Designing a minibinder for a Sphingobacterium polyketide cyclase/dehydrase/lipid transport protein

Target sequence, possibly one domain of the protein: MKRILFMLVLLVSVAMQGKAQMATAAVVSWDIDRRIEVPVARDSVWSLLKNNGLVAVLSNGYVKSMVNKGTELPIAREVTFKDGSKRDELLKQLEEQHRFLVYTIEKDALPTGLKAVQVAIFTKEKGDDSTEINWMVKLDGDSGAKKKYIETLNAEIEQYATGFRNYLTSKPKVIQAVRMQ

Starting binder: MEKSISDIIDELLEIAEEVLKERVENGEISEEEAKERVGEIEKGLLWYAYTQGPGPTEEELREYLEKLLSQ

Structure prediction before any mutation:
């Protein structure tokens, strides 16, 4: 219950400065929202999203390797692309209860004009043996830099969409299930 | 054990399901629309909770749910 005498006091204090501020947080507007549906159970998809050893297959060859530098969040990781270039990322959340993850692309890997790029990958059960994978991205930076990088990220995400579909439609569902977590 | 943010989100999703079920019963939306919106609300709550700076309080999560349900 919380209406909140605390909130009312806070609002009165801030209202002397203007009114918008108590953060009725705006519902987020995504810069990228890409979805695919795959014919396997949600836990199988989640296990694959956590398995860096399969990234080359799951990215349709676009990513060569992904190496975590630690075991406790936030985890720095290095992505090596097919062309040998590298990108530093920070895995910020790996949430087992809702089977989603969040990572950022480190600033030293961002082109001029971008301040932040944050990627979430959600899973949603669509049926007993059907899962939606949803890449959602928010970029912060100059509008031209964002527009250009959105094209780059969309191309990368399409490679993952292709890789997941190819891998998951070519394997028996039972074999793909990782029992344990 | 203490409630985690994820546990609070699960409780809020139960509330969202009850609200959307009432809307189905009132003829405002279909059962399929309600199911789809629960999934969208879940993603909205998770993004809000886990991508901001300091994580939100339970009250802030509840207020955010109200906004998601108003869409």
């Amino acid at each position: 219950m919380k209406r909140i005498l605390f909130m009312l006091v806070l609002l009165v204090s801030v209202a002397m400065q203007g009114k918008a501020q108590m953060a009725t947080a705006a519902v987020v507007s995504w810069d990228i929202d890409r979805r695919i549906e795959v014919p396997v159970a949600r836990d199988s998809v989640w296990s694959l999203l956590k398995n860096n050893g399969l990234v080359a297959v799951l990215s349709n060859g676009y990513v060569k390797s992904m190496v975590n530098k630690g075991t406790e969040l936030p985890i720095a990781r290095e992505v090596t692309f097919k062309d040998g270039s590298k990108r530093d990322e920070l895995l910020k959340q790996l949430e087992e209860q809702h089977r989603f993850l969040v990572y950022t692309i480190e600033k030293d890997a961002l082109p001029t004009g971008l301040k932040a790029v944050q990627v979430a990958i959600f899973t949603k059960e669509k049926g007993d043996d059907s899962t939606e994978i949803n890449w959602m991205v928010k970029l912060d930076g100059d509008s031209g830099a964002k527009k250009k990088y959105i094209e780059t990220l969309n191309a990368e995400i399409e490679q993952y969409a292709t890789g997941f579909r190819n891998y998951l439609t070519s394997k028996p569902k039972v074999i793909q299930a990782v029992r344990m977590q | 054990m203490e409630k985690s943010i994820s546990d609070i989100i699960d409780e809020l999703l139960e509330i969202a399901e009850e609200v959307l079920k009432e809307r189905v019963e009132n003829g405002e939306i279909s059962e399929e629309e309600a199911k789809e919106r629960v999934g969208e609300i879940e993603k909205g709550l998770l993004w809000y909770a886990y991508t901001q700076g300091p994580g939100p309080t339970e009250e802030e999560l509840r207020e955010y749910l109200e906004k998601l349900l108003s869409q």

The binder has three helices and 71 residues. Its first helix meets target Glu95, Gln97 and His98. Its second crosses the target's strands, with charged residues near target Arg35, Lys124 and Lys126 and bulky ones against Phe100, Phe122 and Trp30. Its third touches target Thr24 and Val27.

All structures and binding effects here are computed, and none is measured. Every mutation is in the binder, and each design is made from and compared with the template, the best design so far.

1. What happens with Glu40Gln, Leu46Ile and Glu59Tyr? Glu40 forms salt bridges with target Arg35 and Lys124, Leu46 rests on target His98, Phe100 and Phe122, and Glu59 has no steady contact. Result: A large predicted loss. The binder shifts, and Ile46 keeps the same partners, but Gln40 only grazes Arg35. Losing the charge pairs may contribute.

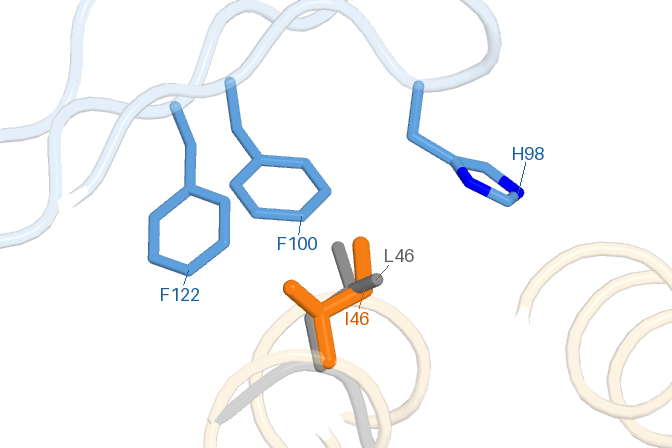
Leu46Ile beside target His98, Phe100 and Phe122, with the old side chain gray, the new one orange and target residues blue. The close-ups each come from a single predicted structure, whose polar contacts are dashed; the discussion ignores those that don't recur across predictions.

2. How do Asp7Glu, Lys43Leu and Glu59Tyr fare? Asp7 hydrogen-bonds to target Gln97. Lys43 lies on target Phe122 near Arg35, pairs with Glu132 and bonds to Asn134, while Glu59 is free. Result: Predicted affinity decreases sharply. No reliable binding arrangement emerges, so contacts cannot explain the loss.

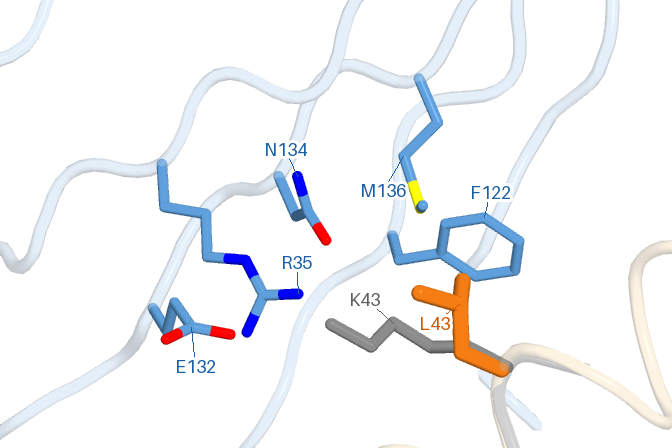
Lys43Leu, overlaid on the template's pose, with target Arg35, Phe122, Glu132 and Asn134.

3. What follows from Ser6Lys, Glu36Ala and Glu42Asn? Ser6 bonds to target Glu95 and touches Gln97, Glu36 pairs with target Arg35, Lys124 and Lys126, and Glu42 leans on target His98. Result: The design is far inferior by the score. In a shifted pose, Lys6 touches Gln97 and His98, Ala36 and Asn42 lose contact, and binder Asp10 drops its bond to Gln97. Removing an acid from a basic patch is a plausible cost.

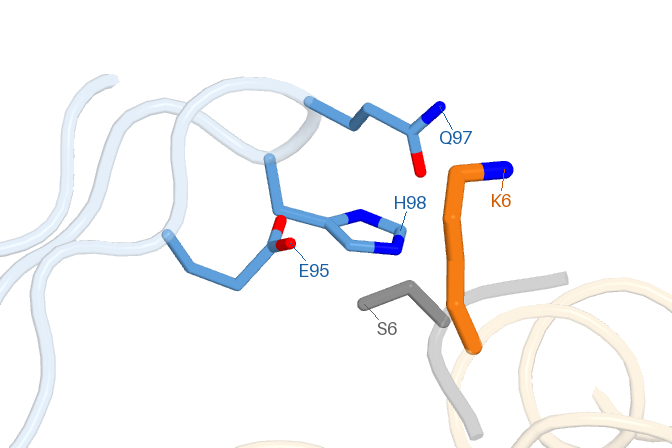
Ser6Lys with target Glu95, Gln97 and His98.

4. What do Ser6Pro, Gly44Gln and Ser70Ala do? Of the old residues, only Ser6 engages the target, at Glu95 and Gln97. Result: They are predicted to boost binding, and this design becomes the template. Pro6 nestles against the same two residues, Gln44 touches target Val28 and bonds to its backbone, and Ala70 stays clear. As the binder shifts, its Tyr64 bonds to the backbone of target Ala26. Gln44 may help by reaching where glycine cannot, though its share is unknown.

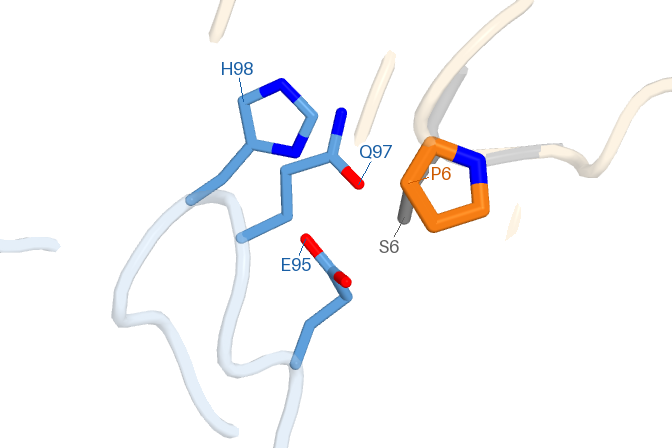
Ser6Pro with target Glu95, Gln97 and His98.

5. Do Glu22Asp and Glu60Ser matter? Neither glutamate holds a steady target contact. Result: Predicted affinity is essentially unchanged, and the template stays. The pose moves, but both new residues remain off the interface, which probably explains the tolerance.

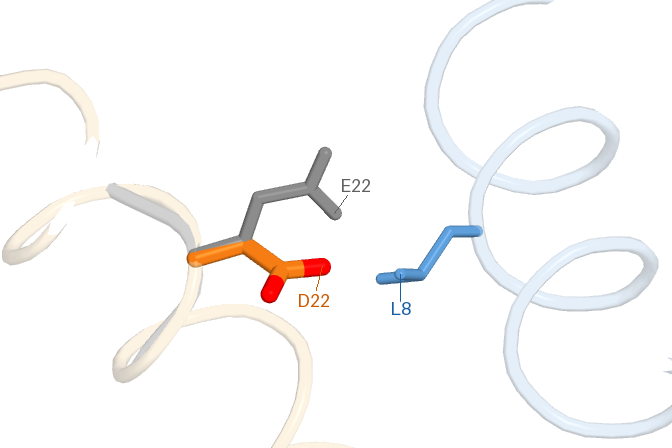
Glu22Asp with target Leu8.

6. What about Lys43Gln, Glu59Asn and Glu66Gln? Lys43 engages target Phe122, Glu132 and Asn134 near Arg35, Glu59 is free, and Glu66 brushes target Leu11 and Val12. Result: The design ties with the template by the score and is set aside. Gln43 keeps only Phe122, and the other two touch nothing. In the shifted pose, binder Glu36 gains a salt bridge to target Lys124 while Glu40 loses one to Arg35. Giving up lysine's polar bonds may be offset by ending its repulsion with Arg35.

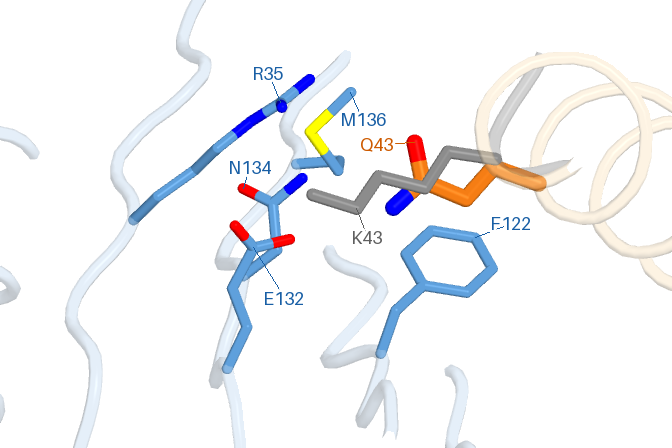
Lys43Gln with target Arg35, Phe122, Glu132 and Asn134.

7. How does the binder take Glu28Gln, Leu46Gln and Glu59Leu? Leu46 sits against target His98, Phe100 and Phe122, and neither glutamate has a steady partner. Result: Binding is predicted to diminish greatly. Gln46 bonds to His98 and still meets both phenylalanines, Gln28 is free, and Leu59 grazes target Met16. Binder Ile9 loses His98. A polar amide probably suits this aromatic patch poorly.

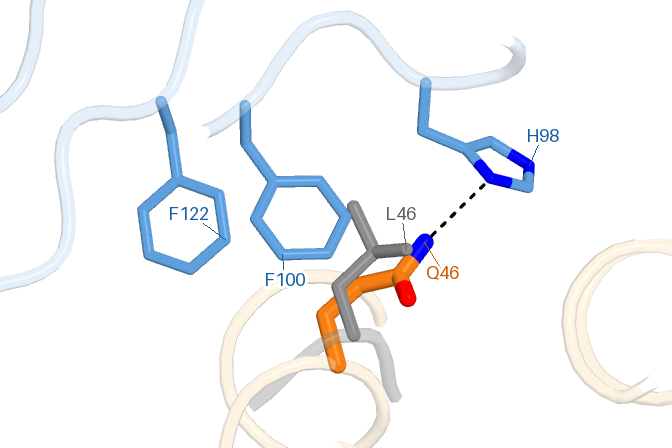
Leu46Gln with target His98, Phe100 and Phe122.

8. What comes of Tyr50Leu, Thr51Gln and Lys67Val? Tyr50 covers target Gln93, Glu95 and Phe100, and Thr51 touches target Gln118. Lys67 meets target Val27 and bonds to the backbone of Ala25. Result: A predicted gain, making this the template. The binder resettles with Leu50 on Gln93 and Val102, and Gln51 hydrogen-bonded to Gln118. Val67 has no steady contact, and binder Lys43 loses its salt bridge to target Glu132. A compact hydrophobe beside a longer polar side chain may fit these strands better.

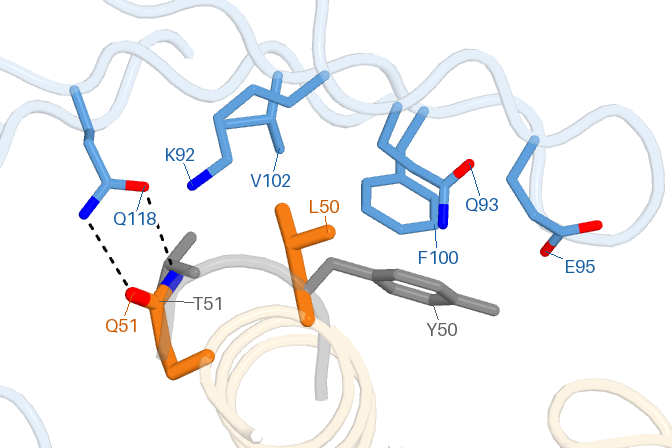
Tyr50Leu and Thr51Gln with target Gln93, Glu95, Phe100, Val102 and Gln118.

9. What is the effect of Asp10Asn, Val19Pro and Glu66Trp? Asp10 bonds to target Gln97 and His98, while the other two are off the interface. Result: Predicted affinity decreases, despite new contacts from binder Glu36 to target Lys126 and Glu42 to His98. Asn10 keeps only His98, and Pro19 and Trp66 find no partner. The missing bond could matter, as could a proline disrupting the first helix.

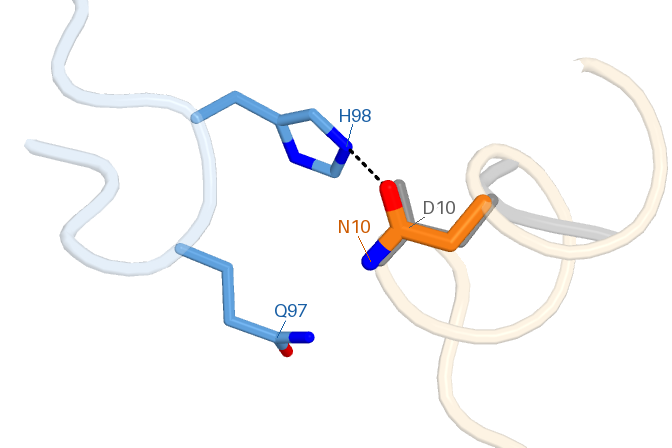
Asp10Asn with target Gln97 and His98.

10. Where do Pro6Ala, Glu40Trp and Lys43Thr lead? Pro6 contacts target Glu95 and Gln97, and Glu40 pairs with target Arg35. Lys43 lies on target Phe122 and Met136 and bonds to Asn134. Result: The predicted loss is large. Ala6 retains only Gln97, Trp40 meets target Val27, and Thr43 touches target Trp30, Phe122 and Met136 and bonds to Lys124. The shifted binder loses both the Glu40 salt bridge and Gln51's bond to target Gln118, which the new contacts apparently cannot repay.

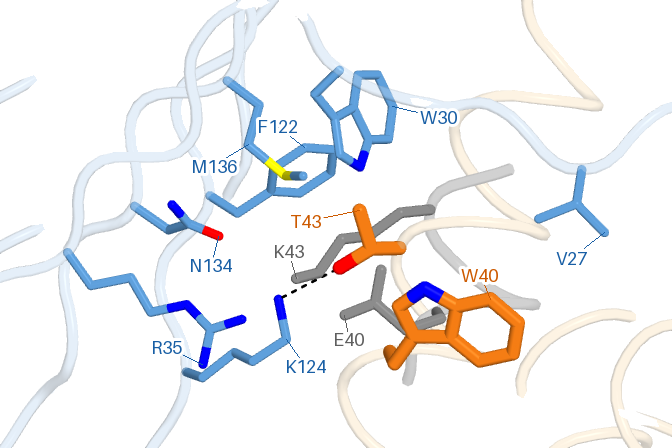
Lys43Thr and Glu40Trp with target Val27, Trp30, Arg35, Phe122, Lys124, Asn134 and Met136.

11. How do Glu40Asp and Leu50Tyr compare? Glu40 pairs with target Arg35, and Leu50 touches target Gln93 and Val102. Result: The pair is inferior by the score. Asp40 keeps the salt bridge, Tyr50 trades Val102 for Glu95 and Phe100, and binder Lys43 regains target Glu132. This agrees with a preference for leucine at 50, although the shorter acid could also be responsible.

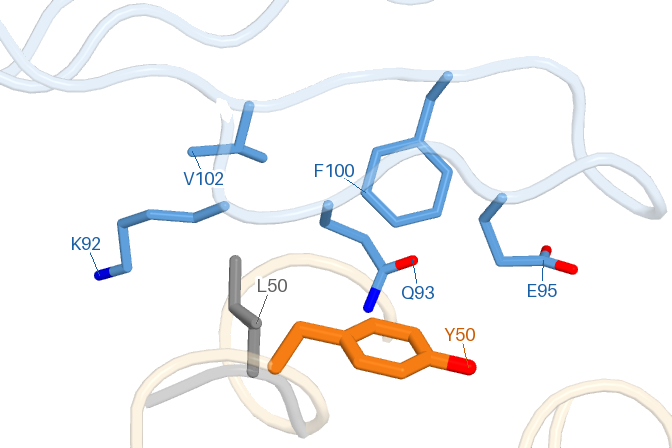
Leu50Tyr with target Gln93, Glu95, Phe100 and Val102.

12. What happens with Glu36Ser, Tyr48Arg and Glu66Ile? Only Glu36 has a steady partner, target Arg35. Result: These mutations are predicted to diminish binding severely. Ser36 loses contact, Arg48 bonds to the backbone of target Ala26, and Ile66 meets target Leu11. The pose shifts, binder Glu40 leaves Arg35 for target Trp30, and Gln51 loses target Gln118. Leaving Arg35 without either acid is a likely cost.

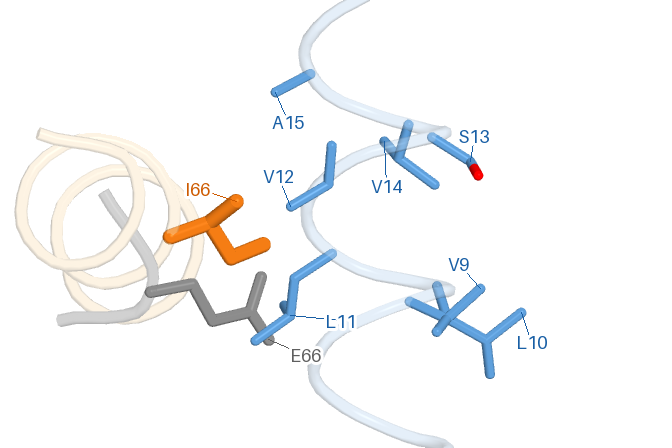
Glu66Ile with target residues Val9 through Ala15, including Leu11.

13. What do Lys35Asp and Tyr64Leu bring? Binder Lys35 grazes target Lys124, and Tyr64 rests on target Ala26, bonding to its backbone. Result: Predicted affinity increases, and the design becomes the template. Asp35 forms salt bridges with target Lys124 and Lys126, plus a backbone hydrogen bond to Lys124. Leu64 only skims target Ala23, Ala26 and Val27, but binder Tyr48, Glu63 and Val67 now reach target Ala26, Lys19 and Thr24, respectively. Both the charge reversal and the smaller residue at 64 could contribute.

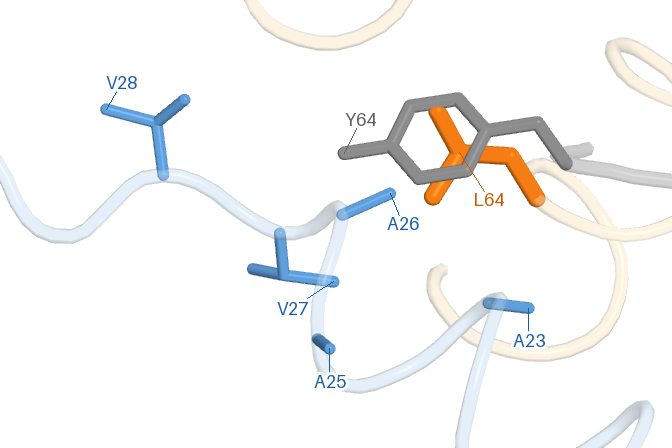
Tyr64Leu with target Ala23, Ala26 and Val27.

14. How about Asp7Gln and Tyr48Gly? Asp7 bonds to target Gln97, and Tyr48 lies against target Ala26. Result: The outcome is a predicted loss. Gln7 hardly reaches Gln97, and Gly48 touches nothing. Either lost contact may matter, and glycine also tends to destabilize helices.

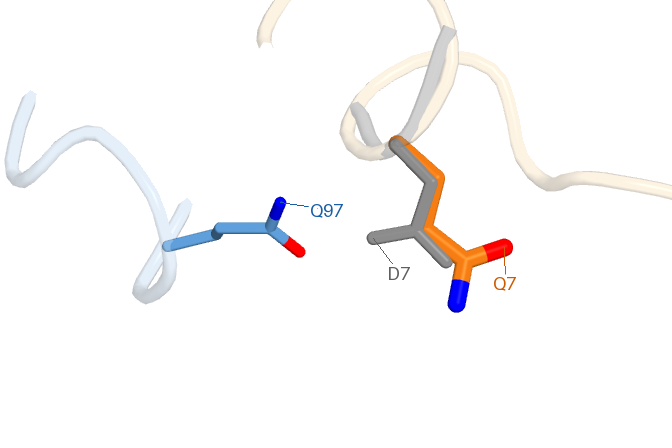
Asp7Gln with target Gln97.

15. What follows from Asp7Ala, Asp35Pro and Glu42Gln? Asp7 bonds to target Gln97, Asp35 pairs with target Lys124 and Lys126, and Glu42 brushes target Arg42 and His98. Result: Predicted affinity decreases steeply. Ala7 merely grazes Gln97, as Gln42 does His98. Pro35 keeps the backbone bond to Lys124 but neither salt bridge, and binder Glu40 loses target Arg35. Removing three acids probably weakens the polar anchoring, and proline may strain the helix.

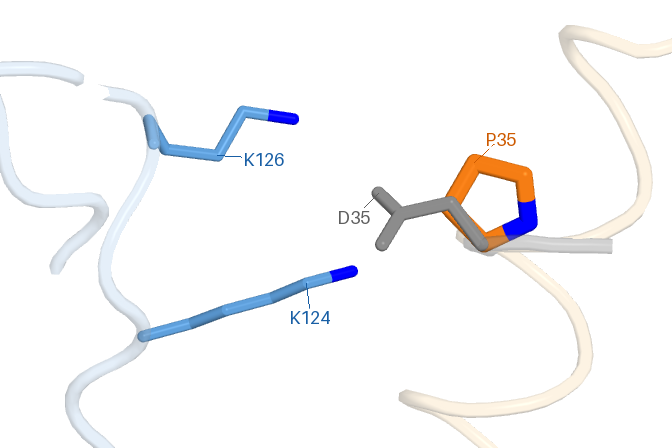
Asp35Pro with target Lys124 and Lys126.

16. Do Glu33Gln and Tyr48Phe make a difference? Glu33 is off the interface, and Tyr48 touches target Ala26. Result: The design is about level by the score, so the template stands. Gln33 stays free and Phe48 keeps Ala26, suggesting that the hydroxyl is dispensable.

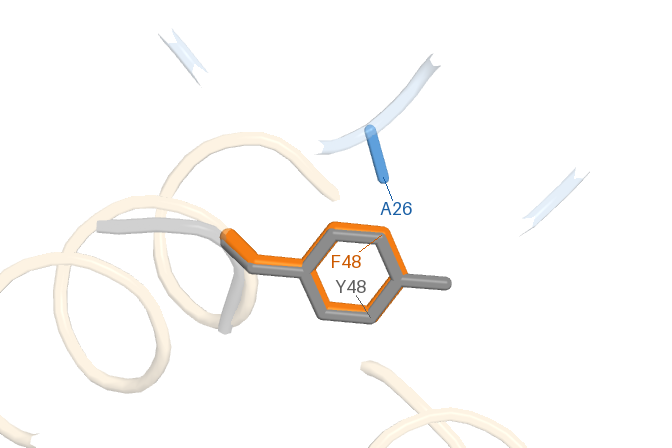
Tyr48Phe with target Ala26.

17. How do Ile5Thr, Gln51Val and Leu64Tyr fare? Ile5 is free, Gln51 bonds to target Gln118, and Leu64 skims target Ala23, Ala26 and Val27. Result: Binding is predicted to diminish. Thr5 touches nothing, Val51 meets target Val102, and Tyr64 meets Val27. Binder Tyr48 loses Ala26, while Leu50 moves its packing to target Phe100 and gains a backbone bond to Gln93. Valine cannot replace the hydrogen bond to Gln118, which may explain part of the loss.

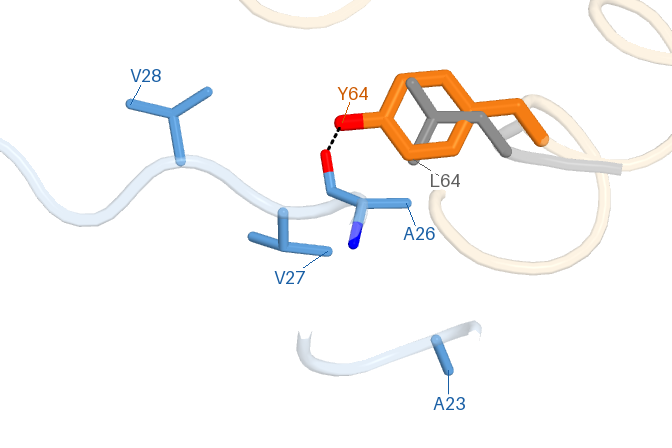
Leu64Tyr with target Ala23, Ala26 and Val27.

18. What do Met1Gly and Tyr48Phe do? Met1 has no steady contact, and Tyr48 rests on target Ala26. Result: There is no clear predicted change, and the template stays. Gly1 is free, Phe48 holds Ala26, and binder Glu59 gains a salt bridge with target Lys19. Again the ring alone seems sufficient.

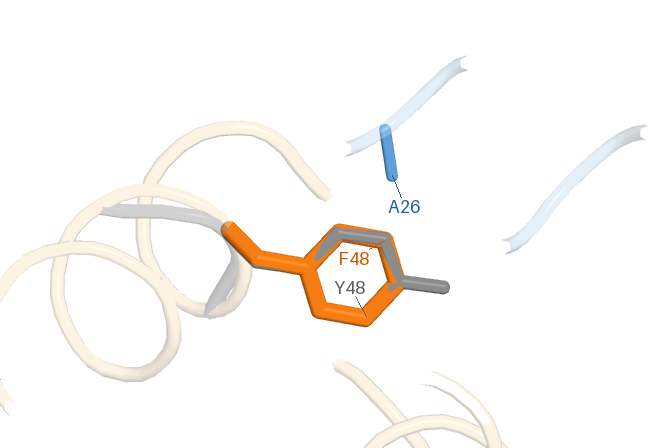
Tyr48Phe against target Ala26.

Design 13 is the best overall, far superior to the start by the score and with a confidently predicted interface. It carries Ser6Pro, Lys35Asp, Gly44Gln, Tyr50Leu, Thr51Gln, Tyr64Leu, Lys67Val and Ser70Ala.

Final binder: MEKSIPDIIDELLEIAEEVLKERVENGEISEEEADERVGEIEKQLLWYALQQGPGPTEEELRELLEVLLAQ

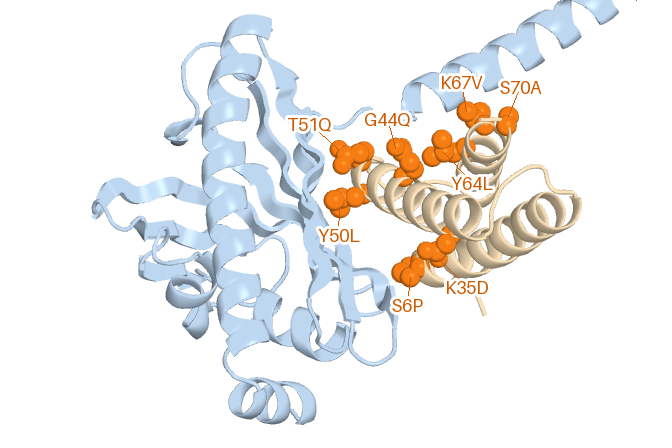
The final complex, with the target pale blue, the binder pale orange and side chains that differ from the start as orange spheres.

What does this target want from a binder? Because mutations come in groups, single preferences are inferences. The predictions favor a hydrophobic center on the second helix: Leu46 on target His98, Phe100 and Phe122, Leu50 by target Val102, and Trp47, never varied, against target Trp30 and its neighbors. They favor acids at binder positions 35, 36 and 40, facing target Arg35, Lys124 and Lys126.

Around this center, the predictions favor Pro6, Asp7 and Asp10 along target Glu95, Gln97 and His98, and glutamines at 44 and 51 to bond with the target's Val28 backbone and Gln118. Tyrosine or phenylalanine suits position 48, lysine or glutamine appears acceptable at 43, and modest hydrophobes at 64 and 67 accompany the predicted gains. The changes to avoid, by these predictions, are removing the interface acids, making position 46 polar, restoring tyrosine at 50 or 64, and giving up the bond to Gln118.